# Side-chain swaps in a minibinder against a PD(D/E)XK endonuclease domain

The target was a PD(D/E)XK endonuclease domain-containing protein from Candidatus Levybacteria.

Target sequence: MTHGVLPGIIAIVNTKRKGSLAVGEAIAYFTKNENSVLIPVSDCDKYDLAIDRDGIIKRIQCKYSNDNEPSGAFIVDLRTFGGYREKTYYAKYLKDDFDLLFVYCSNGDKYLIPMEKILGKSHLALGVKSWNEYKC

Starting minibinder: MSRDELIAEAADAVAEAFASDEGFRATVLKATAKKKDKERTLPLSAAEPKVRLVVHPGLRVGGRTFLRLSFRLKSRS

Every structure and binding effect described here was predicted by computation rather than measured.

## L59V

Binder L59, in strand 2, rested against target L38. The L59V change was predicted to be neutral for binding. Valine kept no steady contact and the pose shifted, suggesting that the leucine contact was dispensable. The starting sequence remained the working design.

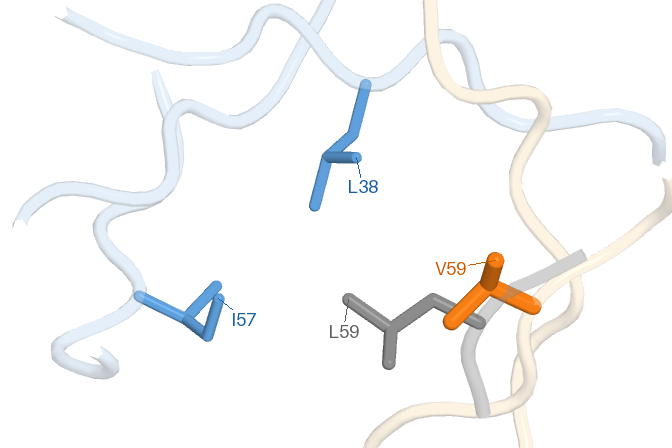
L59V beside target L38 and I57, with the old side chain gray, the new one orange and target residues blue. The close-ups each come from a single predicted structure, whose polar contacts are dashed; the text follows the consensus of the predictions, so the two can differ.

## F66T

Binder F66, in strand 3, lay against target L38, I39, P40, Y47 and A50. The F66T mutation boosted predicted affinity and entered the working design. Threonine gave up Y47 and A50, but in a shifted pose binder V61 took over both, adding a backbone hydrogen bond to Y47. Removing the ring probably let strand 2 settle closer, outweighing contacts lost elsewhere.

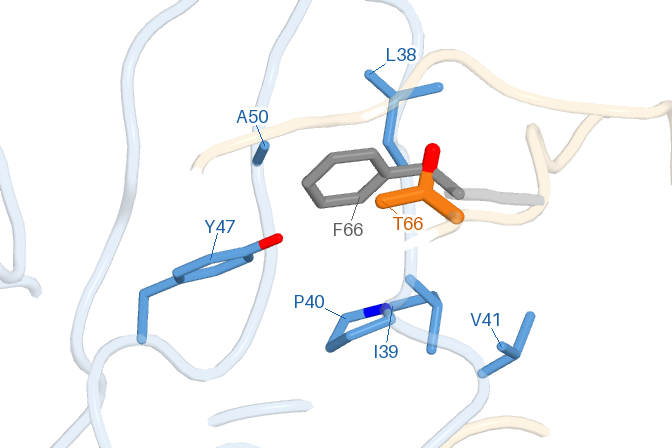
F66T with target L38, I39, P40, Y47 and A50.

## A11Y+T65L+T66R

Binder A11, in helix 1, touched target A28. In strand 3, T65 paired backbones with target V41, and T66 met L38, I39 and P40. This candidate was rated a probably much worse binder and dropped. No reliable pose emerged. All three swaps added bulk, so crowding was plausible, but none could be singled out.

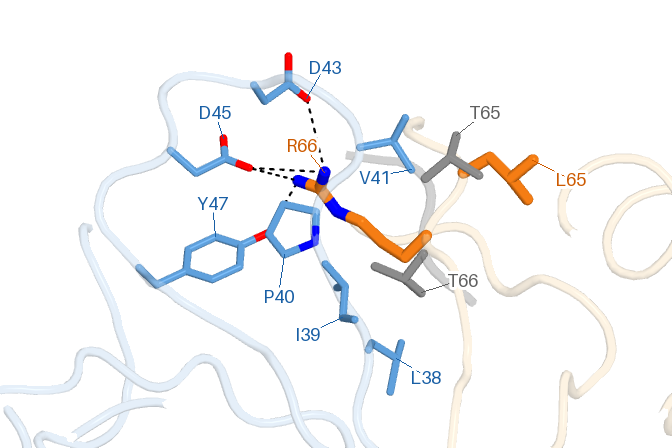
T66R and T65L near target L38, I39, P40 and V41.

## V61D

Binder V61 nestled among target Y47, A50, I57 and R59. The V61D change hurt predicted binding and was discarded. Aspartate hydrogen-bonded to Y47 but lost the packing, probably because a carboxylate suited this largely nonpolar patch poorly.

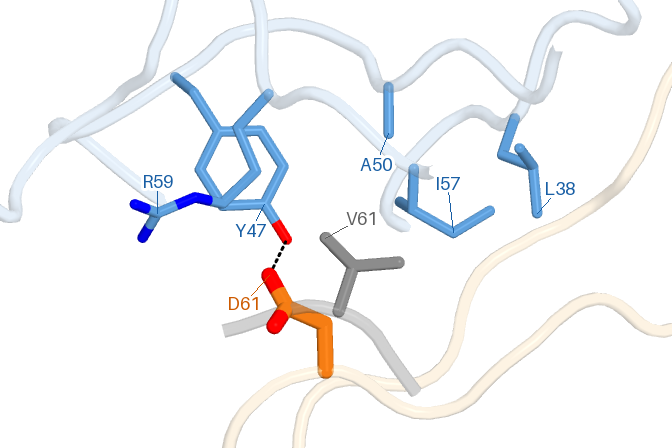
V61D among target Y47, A50, I57 and R59.

## L67Y

Binder L67, in strand 3, paired backbones with target I39 and leaned on V41. The L67Y mutation spared predicted affinity and was not kept. Tyrosine preserved both interactions, as was reasonable for a position bonding through its main chain.

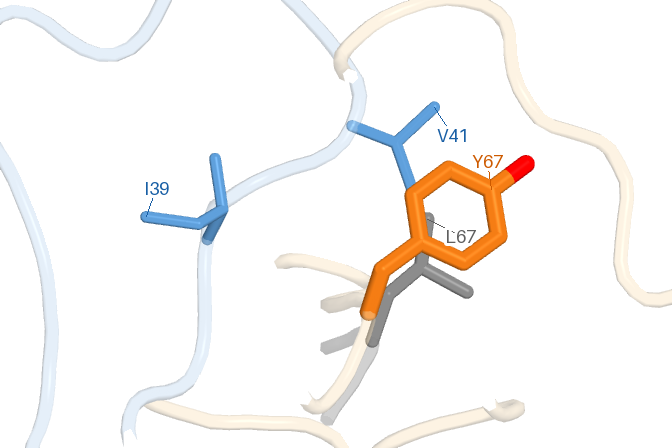
L67Y beside target I39 and V41.

## K38L

Binder K38, in strand 1, had no steady target contact. K38L was scored as probably a better binder and joined the working design. Leucine made no steady contact either, although binder D4 regained a contact with target K32. Any benefit was presumably indirect, and the contacts did not explain it.

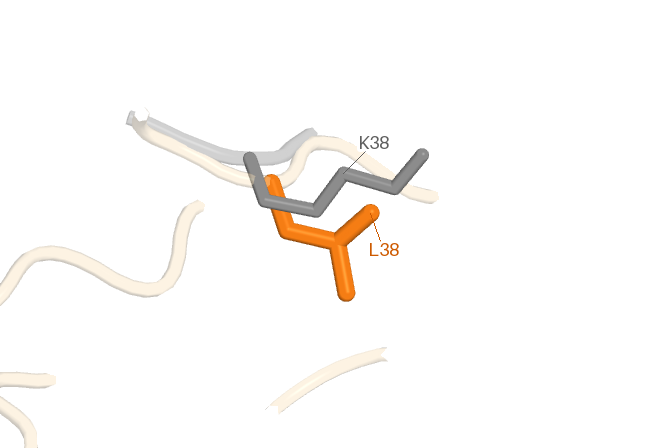
K38L, with no target residue close enough to draw.

## A19D+G62E+T65D

Binder A19, in helix 1, grazed target R17 and S20, loop residue G62 had no steady partner, and T65 paired with V41. The combined change was neutral for predicted binding and was set aside. Binder E62 formed a salt bridge with target R59, D65 kept the pairing, and D19 only brushed S20. Binder V61 lost its hold on Y47, perhaps cancelling the gain.

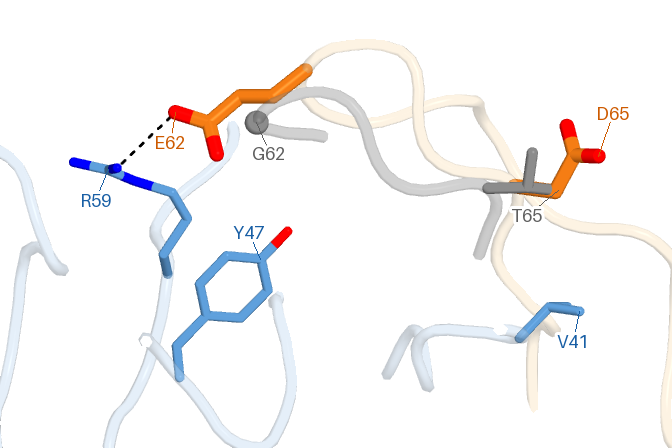
T65D and G62E with target V41, Y47 and R59.

## A11M+V61F+T65S

Binder A11 touched target I27 and A28, V61 occupied the patch around Y47, and T65 paired with V41. These mutations severely compromised predicted affinity and were rejected. The model could not place the binder with confidence. Methionine or phenylalanine might have overfilled a snug site, though neither was tested alone.

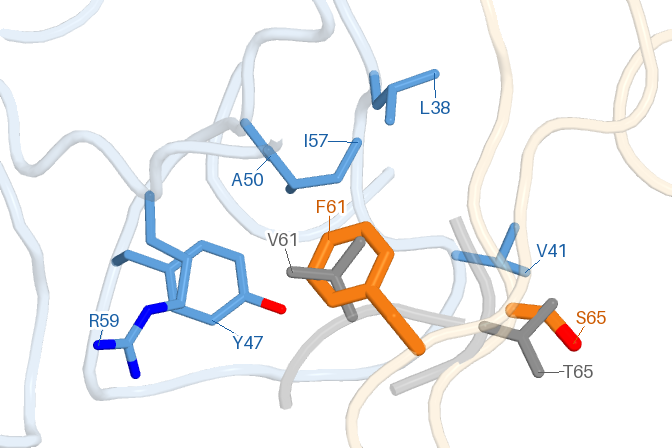
V61F and T65S near target V41, Y47, A50 and I57.

## A11S

Binder A11 sat against I27 and A28 on a target helix. The prediction marked A11S as probably a far worse binder, so alanine stayed. Serine kept A28 but lost I27. With so little added size, a likely cause was the cost of putting a hydroxyl against nonpolar neighbors.

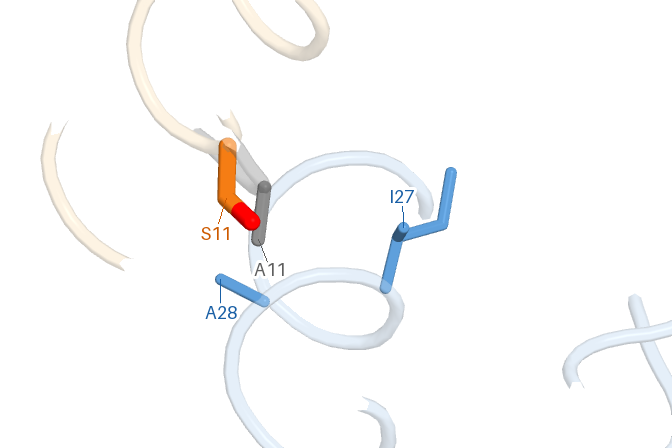
A11S beside target I27 and A28, with the old binder laid onto the new pose.

## D12R+T65D+L69I

Binder D12, in helix 1, skimmed target L21 and G24, and T65 paired with V41. L69, in strand 3, paired backbones with target V37 and touched I27 and I39. The triple change helped predicted binding and became the working design.

Binder R12 lay against target G24 and formed a salt bridge with E25, while binder A15 gained contact with target S20. I69 added side-chain packing with V37, and D65 preserved its backbone bond. Replacing an acid near E25 and fitting the strand more closely could both have helped, but no swap was isolated.

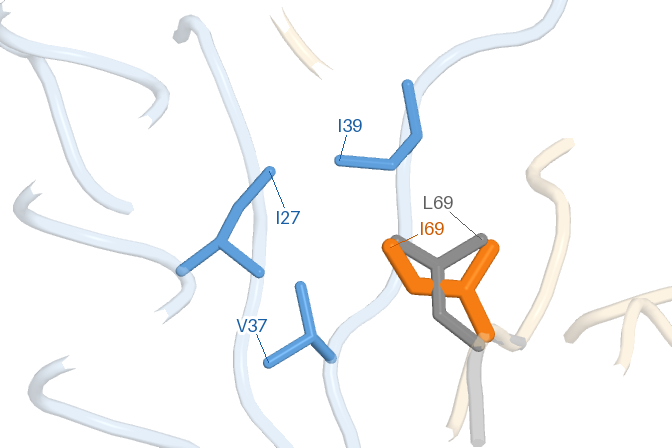
L69I against target I27, V37 and I39.

## A19D

Binder A19 had only glancing contact with target K16 and S20. The A19D mutation spared predicted affinity and was not adopted. Aspartate formed a salt bridge with target R17, but at the interface rim, water probably competed well for both charges.

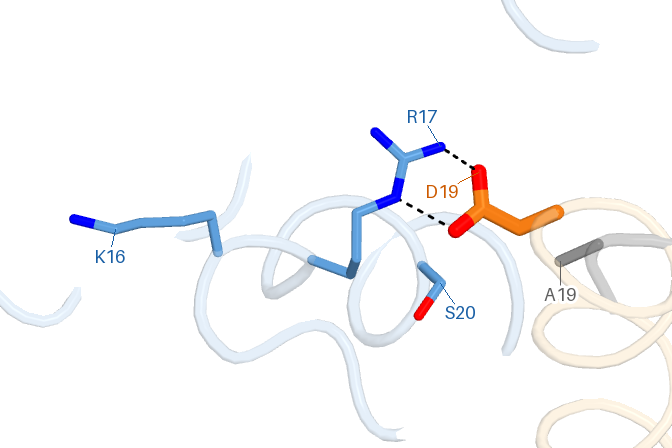
A19D near target K16, R17 and S20.

## A19D+S20E+L67M

Binder A19 grazed target K16 and S20, its helix neighbor S20 had no steady contact, and L67 met target I39 and V41. This candidate was computed to be probably neutral and was left behind. Binder D19 hydrogen-bonded to target S20, E20 brushed R17, and M67 added packing with I39. These small additions apparently offered little net benefit.

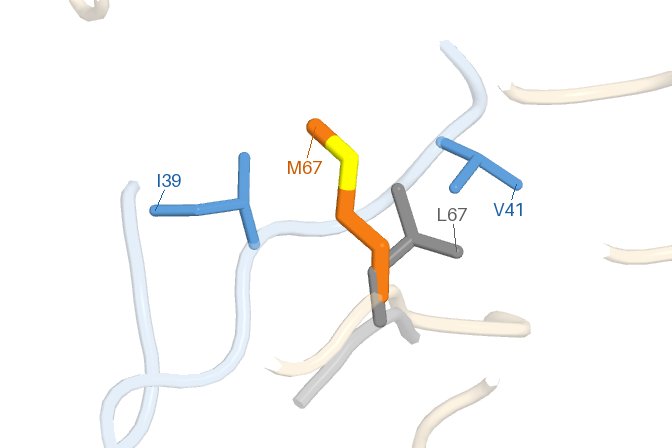
L67M beside target I39 and V41.

## G62E

Binder G62 had no lasting target contact from its loop. The G62E change was neutral for predicted binding, and glycine was retained. Glutamate again formed a salt bridge with target R59, and binder V61 again lost its backbone bond to Y47. The swap seemed to trade one interaction for another.

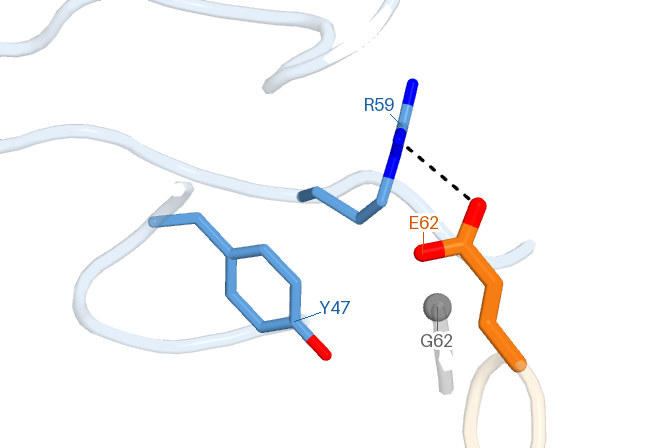
G62E near target Y47 and R59.

## A11K

Binder A11 still faced target I27 and A28. The A11K mutation drastically compromised predicted affinity and was discarded. No trustworthy pose was found. A long, charged side chain probably could not fit where the helices met. Together with serine, this pointed to a site needing something both small and nonpolar.

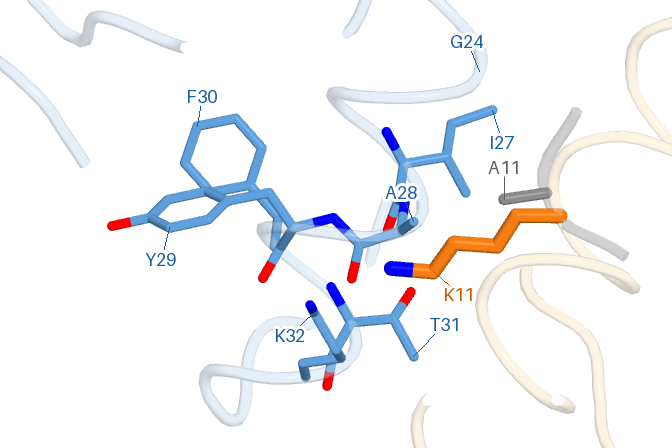
A11K laid onto the earlier design's pose, near target G24, I27, A28 and T31.

## R12Y

Binder R12 touched target G24 and formed a salt bridge with E25. R12Y was predicted to be probably a neutral change, so arginine stayed. Tyrosine spread across L21, G24 and E25 and hydrogen-bonded to E25, while binder A15 lost target S20. Packing and a hydrogen bond evidently could stand in for the charge pair.

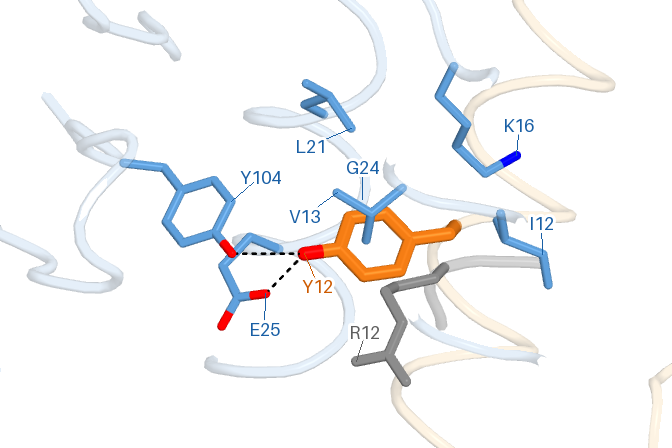
R12Y with target L21, G24 and E25.

## R12V+A15S+L67F

Binder R12 engaged target G24 and E25, A15 in helix 1 touched target S20 and V23, and L67 met I39 and V41. The combined change was neutral for predicted binding and was not carried forward. Binder V12 contacted L21 and G24, S15 hydrogen-bonded to the target S20 backbone, and F67 kept leucine's interactions. The E25 salt bridge again appeared replaceable.

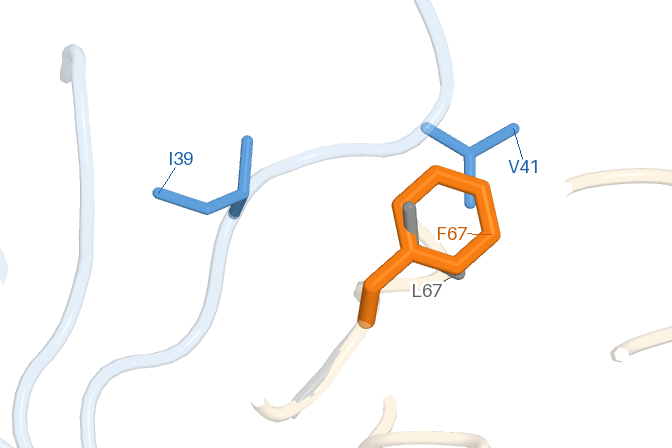
L67F beside target I39 and V41.

## A8L+A11F+R64K

In helix 1, binder A8 grazed target A28, and A11 touched I27 and A28. R64, in strand 3, hydrogen-bonded to target S42 and the D43 backbone and leaned on C44. These mutations sharply compromised predicted affinity and were rejected.

In a shifted pose, binder L8 met target G24 and I27, and F11 reached I12, I27, V37 and I39. K64 lost the S42 bond, while binder R12 left E25 and approached the like-charged target K16. The added bulk probably displaced helix 1, though the blame could not be assigned to one swap.

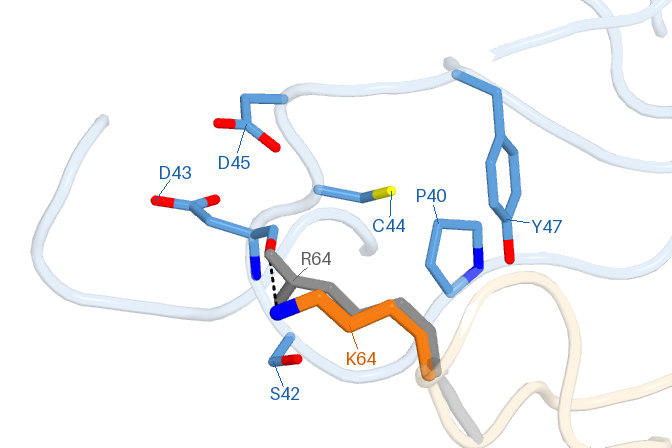
R64K near target S42, D43 and C44.

## The final design

The best design carried D12R+K38L+T65D+F66T+L69I. It was predicted to bind far better than the start, with a confidently modelled interface.

Final sequence: MSRDELIAEAARAVAEAFASDEGFRATVLKATAKKKDLERTLPLSAAEPKVRLVVHPGLRVGGRDTLRISFRLKSRS

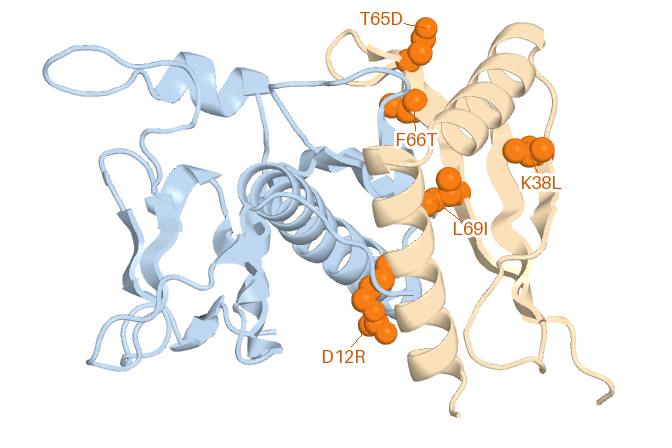
The final complex, with the target pale blue, the binder pale orange and side chains that differ from the start as orange spheres.

## What the predictions favored

The predictions favored a binder strand pairing through positions 65, 67 and 69 with target V41, I39 and V37. Threonine was preferred to phenylalanine at binder position 66, and isoleucine at 69 belonged to an improved combination. Position 65 accepted threonine or aspartate, and 67 accepted several large, uncharged side chains. Nearby, binder V61 supplied nonpolar packing around target Y47 and I57, and R64 supplied hydrogen bonds to S42 and D43.

On the helix, the strongest preference was for alanine at binder position 11, against target I27 and A28. Position 12, near target E25, accommodated arginine, tyrosine or, in combination, valine. Leucine was favored at binder position 38 for reasons that stayed unclear.

The swaps to avoid were polar or bulky residues at binder position 11 and aspartate at 61. Extra salt bridges from positions 19 and 62 brought no predicted gain.